# Shaping a nanobody interface against a bacterial ABM domain-containing protein

A site built from helices, a proline-containing loop and a β-strand poses a mixed chemical problem. Its leucines and prolines offer nonpolar surface, but they lie among charged side chains and backbone groups that are costly to remove from water without a partner. Here a nanobody (VHH) is varied against such a site on a bacterial ABM domain-containing protein.

Target sequence: MSVRVTLNCQVKPDQFQTLLPFLEDNLPNVRGFKGNMQVKVLFDEKNNEMFLDEEWLTLESHQAYLNFIEQNGILEELGSFLLAPPTIKYFDKVEI

Starting nanobody: QVQLVESGGRLVQTGGSLRLSCAASGDTDSIYLVGWFRQAPGKEREFVAAITWSGGTTYYADSVAGRFTISRDNAKNTVALQMNSLKPEDTAIYYCAADPFLSSGDEYRYWGQGTQVTVSS

All structures and changes in binding are predictions, not measurements. Each variant is made from, and compared with, the reference, meaning the best design so far. Numbering is sequential along each chain and follows no antibody scheme, and residues belong to the binder unless assigned to the target.

Initially, L33 in CDR1, framework F47, and A50 and Y59 in CDR2 gather around target P85. S54 hydrogen-bonds to target E70, while F101 and L102 in CDR3 lie against target L66 and Q63, respectively.

## The proline loop and its surroundings

With L33A in CDR1 and T52Q in CDR2, predicted affinity is lower. L33 rests on target P85 and T52 grazes target E70 in the reference, but the variant cannot be placed reliably. Lost cover over the proline is a plausible cause, although the two substitutions cannot be separated.

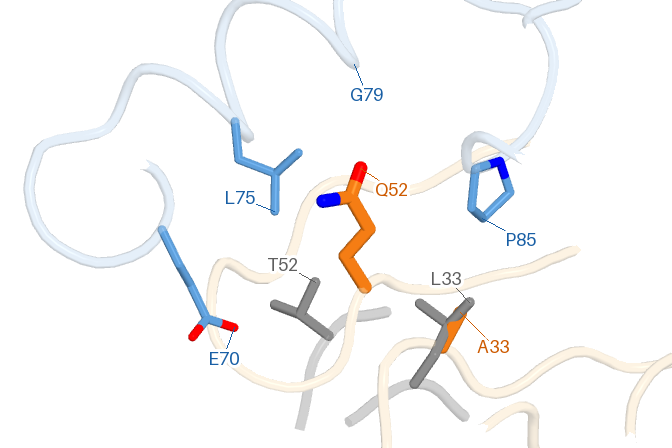
T52Q and L33A near target E70, L75, G79 and P85, with old side chains gray, new ones orange and target residues blue. Dashes in these pictures mark polar contacts in a single prediction; the discussion ignores those that don't recur across predictions.

The CDR3 substitution L102F is computed to be favorable and enters the reference. Leucine lies against target L59 and Q63, whereas phenylalanine only brushes target L66, so these contacts do not explain the gain.

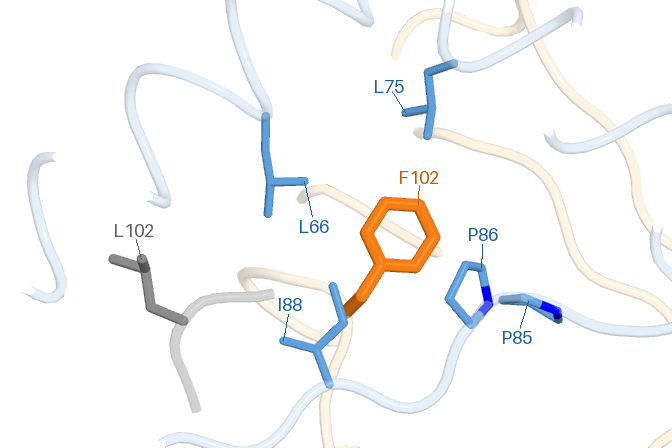
L102F with target L66, L75, P85, P86 and I88, the old binder laid onto the new pose.

Y59R, in CDR2, makes predicted affinity far lower. The tyrosine covers target G79, A84, P85 and P86, and with arginine no dependable binding mode emerges. A flexible, charged chain is probably a poor replacement for a flat ring on this nonpolar patch.

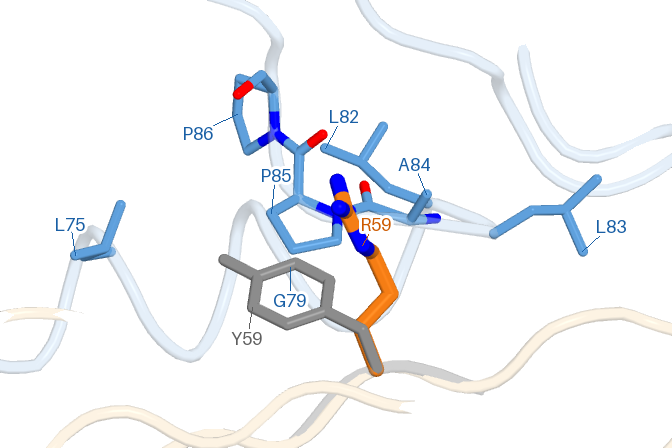
Y59R laid onto the earlier pose, with target G79, A84, P85 and P86.

Combining Y59W with G105S in CDR3 leaves predicted affinity about the same, and the reference stands. Tryptophan keeps the tyrosine's partners, reaches target L82 and hydrogen-bonds to the backbone of target A84. Y32 gains a hydrogen bond to target E70, while position 105 loses its faint contact with target T87. A larger aromatic ring appears to fit, without net benefit in this pairing.

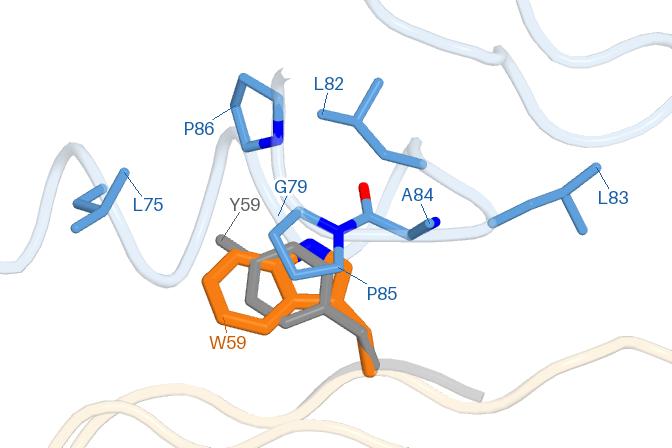
Y59W with target G79, L82, A84, P85 and P86.

When G56F and Y59G are made together in CDR2, the modelled interface deteriorates sharply. No credible complex remains. G56 only skims target E76 in the reference, so removing the ring from the target's prolines is the likelier cause, although bulk at position 56 may contribute.

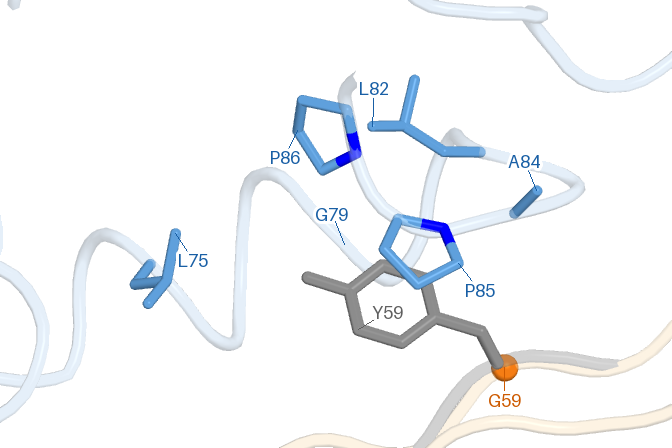
Y59G laid onto the earlier pose, with target G79, A84, P85 and P86.

The CDR3 pair F102Y and G105D is computed to be roughly neutral and is not retained. Y102 settles on target L59 and Q63, as the original leucine does, and D105 comes only marginally into contact with target T87 and K89. The G56 backbone gains a hydrogen bond to target E70, but the rearrangement brings no overall advantage.

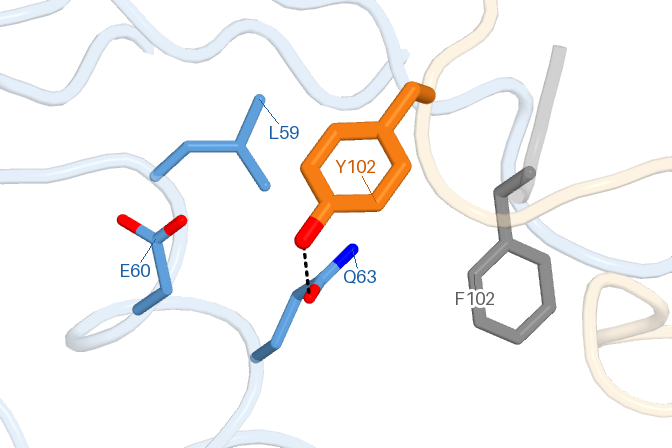
F102Y with target L59, E60 and Q63, the old binder laid onto the new pose.

Predicted affinity is essentially unchanged by Y32G in CDR1, so the tyrosine stays. Its contact with target E70 is slight and glycine makes no lasting one, suggesting that this ring contributes little here.

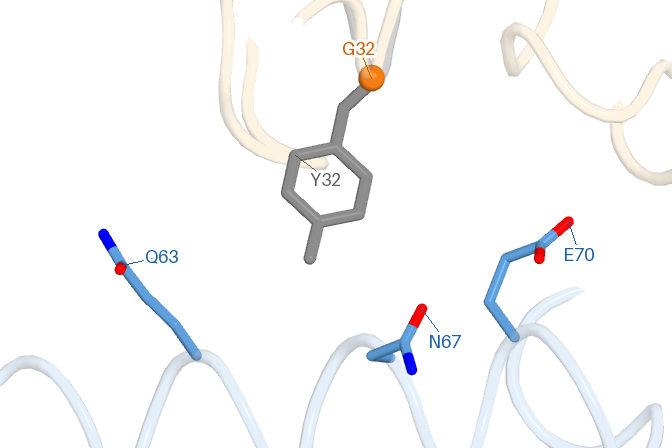
Y32G with target Q63, N67 and E70.

At the neighboring position, L33R is computed to be strongly unfavorable. Leucine sits against target P85, whereas the arginine variant finds no convincing placement. Together with the variant containing L33A, this suggests a need for moderate, nonpolar bulk beside the proline.

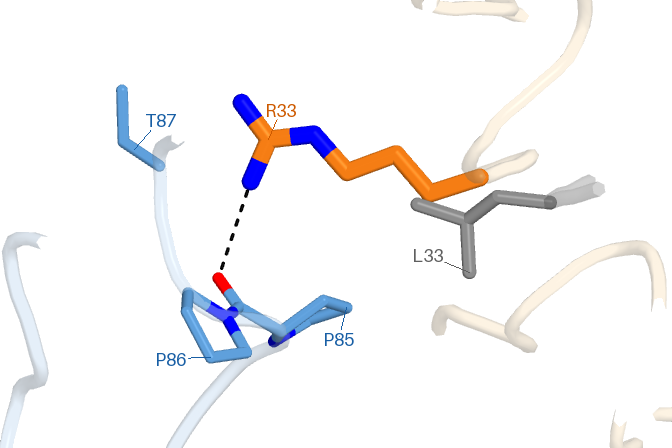
L33R with target P85, P86 and T87.

## The helical face and the adjoining strand

With G55L and Y59F in CDR2, the modelled interface improves, and both are carried forward. L55 reaches target E70 and Q71, where glycine has no stable contact. F59 retains target G79, P85 and P86 but not A84, and F47 gains target L83. Hydrogen bonding to target E70 passes from S54 to Y32 and T57. Added helix coverage and a less polar ring could each help, but this variant does not apportion the credit.

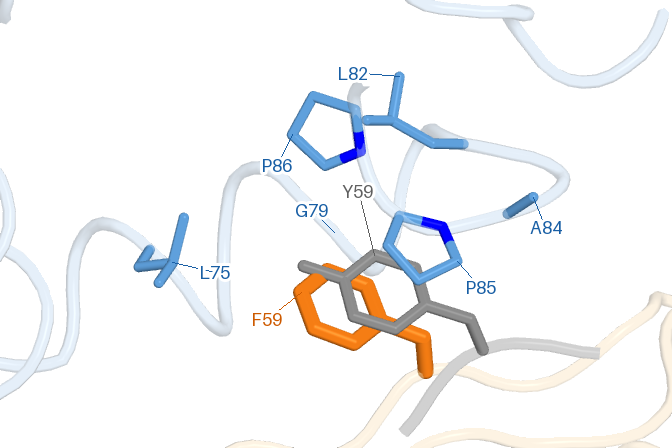
Y59F with target L75, G79, A84, P85 and P86.

F102M has little effect on predicted affinity and is set aside. In the current reference, F102 lies among target L75, P85, P86 and I88. Methionine keeps these partners and adds a main-chain hydrogen bond with target I88, while E107 forms a salt bridge with target K89. These gains may be offset as F47 loses target L83 and F101 loses target L66 and I88.

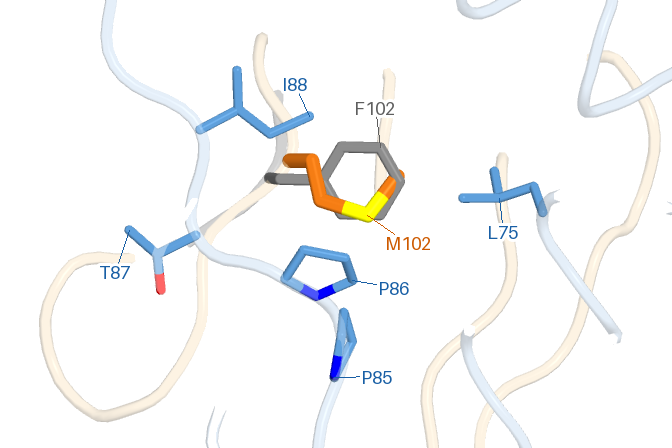
F102M with target L75, P85, P86, T87 and I88.

Predicted affinity is higher with F101W in CDR3, and this variant becomes the reference. Phenylalanine contacts target L66, I88 and Y90; tryptophan contacts target Q63, L66 and Y90 and hydrogen-bonds to that tyrosine. The broader indole, with its NH donor, seems well suited to spanning helix and strand.

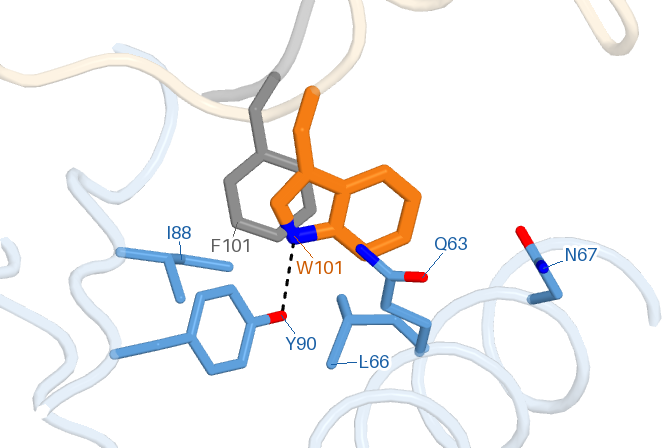
F101W with target Q63, L66, N67, I88 and Y90.

The CDR2 substitution T57H causes the modelled interface to deteriorate severely. Threonine hydrogen-bonds to target E70 while nestling against target L75 and E76, and histidine yields no trustworthy complex. The larger ring probably cannot fill both roles in the same space.

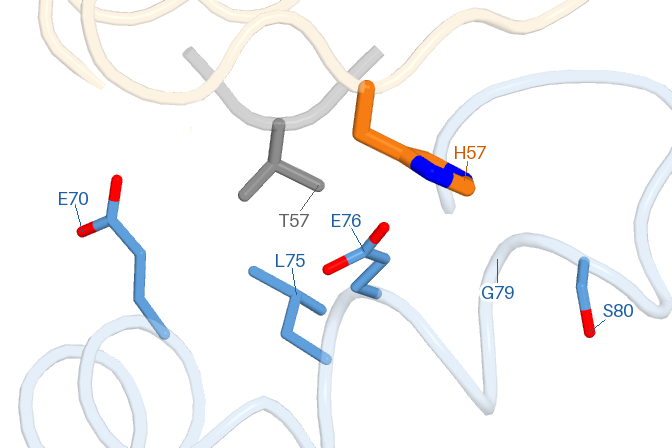
T57H with target E70, L75, E76, G79 and S80.

Also in CDR2, S54Y with T58R is computed to be favorable, and both join the reference. Position 58, previously without a steady partner, forms a salt bridge with target E76, while position 54 gives up its slight contact with target E70. F59 gains target L75, although A50 leaves target P85 and W101 loses its hydrogen bond to target Y90. Charge pairing is the most visible explanation, but T58R is not tested alone.

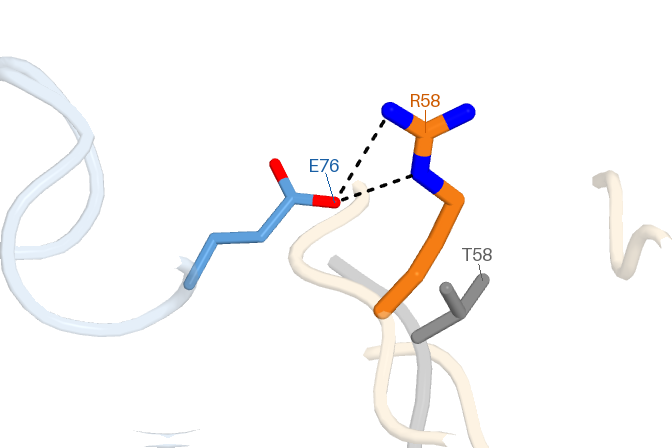
T58R with target E76.

## CDR3 and CDR2 around the prolines

Y108H, in CDR3, gives lower predicted affinity. Tyrosine just reaches target P85, and histidine has no persistent partner. S104 gains hydrogen bonds to the backbone of target I88, but Y32, L55 and R58 lose their respective links to target E70, Q71 and E76. Y108 may therefore act indirectly, by helping to position the binder.

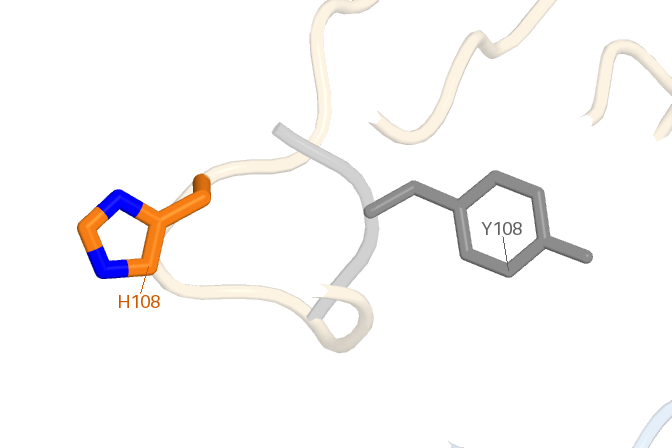
Y108H, the old binder laid onto the new pose, with no target residue close enough to draw.

For F59V together with S104H in CDR3, predicted affinity is much lower. F59 spans target L75, G79, P85 and P86, and S104 lightly meets target T87; the variant has no reliable binding mode. Histidine may share the blame, but the result matches the other replacements that remove the ring at position 59.

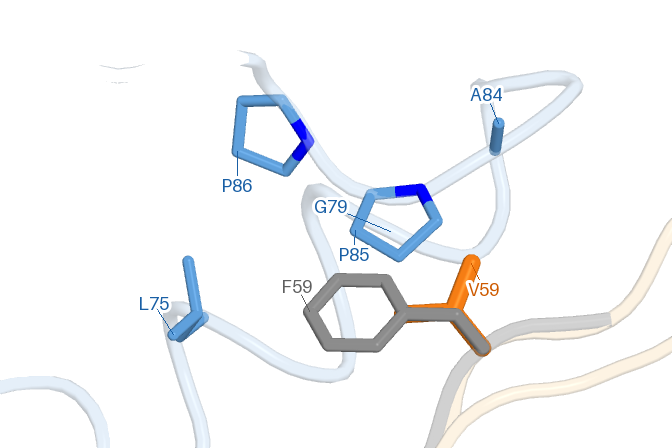
F59V laid onto the earlier pose, with target L75, G79, P85 and P86.

The reversion F102L is computed to be highly unfavorable. Leucine preserves the packing and main-chain hydrogen bond with target I88 and touches target P86, but relinquishes target L66 and P85. The R58 salt bridge with target E76 also disappears. Since methionine is tolerated in an earlier reference, reach and shape may matter more here than aromaticity.

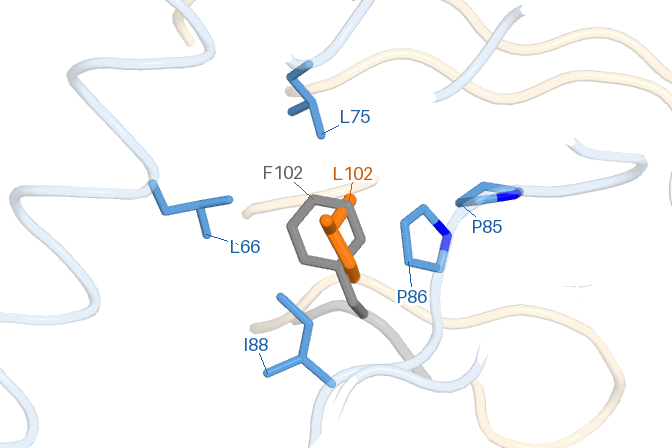
F102L with target L66, L75, P85, P86 and I88.

With the reversion F59Y, the modelled interface deteriorates greatly. Phenylalanine covers target L75, G79, P85 and P86, yet adding a hydroxyl leaves no well-defined complex. Tyrosine is accommodated in the starting design, so the penalty appears to depend on context: the remodelled interface may leave the hydroxyl without room or a partner.

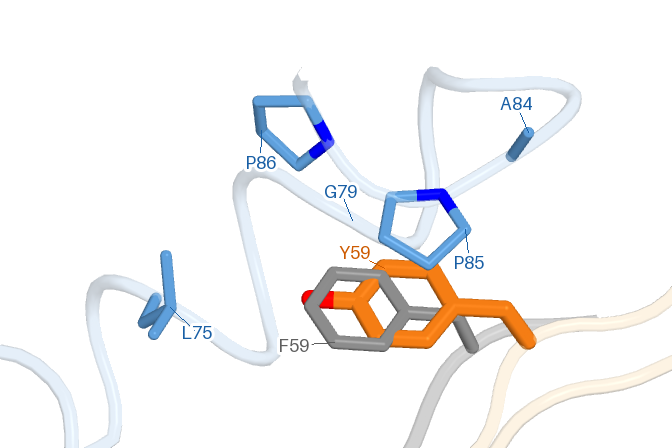
F59Y with target L75, G79, A84, P85 and P86.

## What the site asks of a binder

The best design carries S54Y, G55L, T58R, Y59F, F101W and L102F. Its interface is modelled with confidence, and its predicted affinity is far higher than that of the starting nanobody.

Its sequence: QVQLVESGGRLVQTGGSLRLSCAASGDTDSIYLVGWFRQAPGKEREFVAAITWYLGTRFYADSVAGRFTISRDNAKNTVALQMNSLKPEDTAIYYCAADPWFSSGDEYRYWGQGTQVTVSS

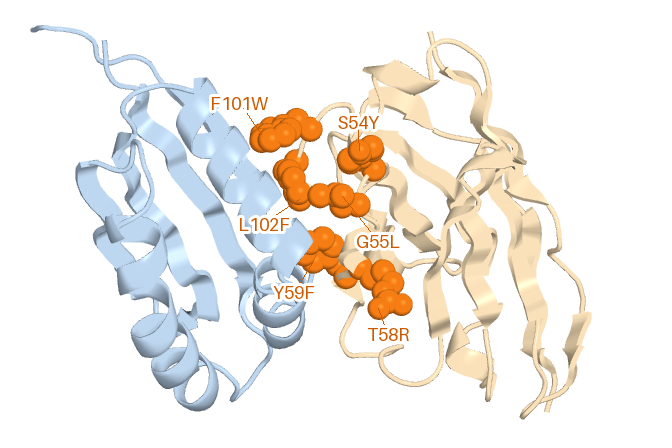
The whole final complex, with the target pale blue, the binder pale orange and side chains that differ from the start as orange spheres.

The predictions favor nonpolar cover over target P85 and its neighbors, supplied by L33, F47 and an aromatic ring at position 59, specifically phenylalanine in the best design. Between helix and strand they favor large hydrophobic side chains, tryptophan at 101 and phenylalanine at 102, with hydrogen bonds to the backbone of target I88.

On the acidic helical face, the preferred model places a compact hydrogen-bonding residue, T57, at target E70, supported by Y32 and T52. It also includes leucine at 55 against target E70 and Q71 and arginine at 58 opposite target E76, although the evidence for each comes from paired substitutions.

The predictions argue against arginine at 33 or 59, loss of the ring at 59, and histidine at 57 or 108. Once the surrounding interface has changed, they also disfavor a return to tyrosine at 59 or leucine at 102.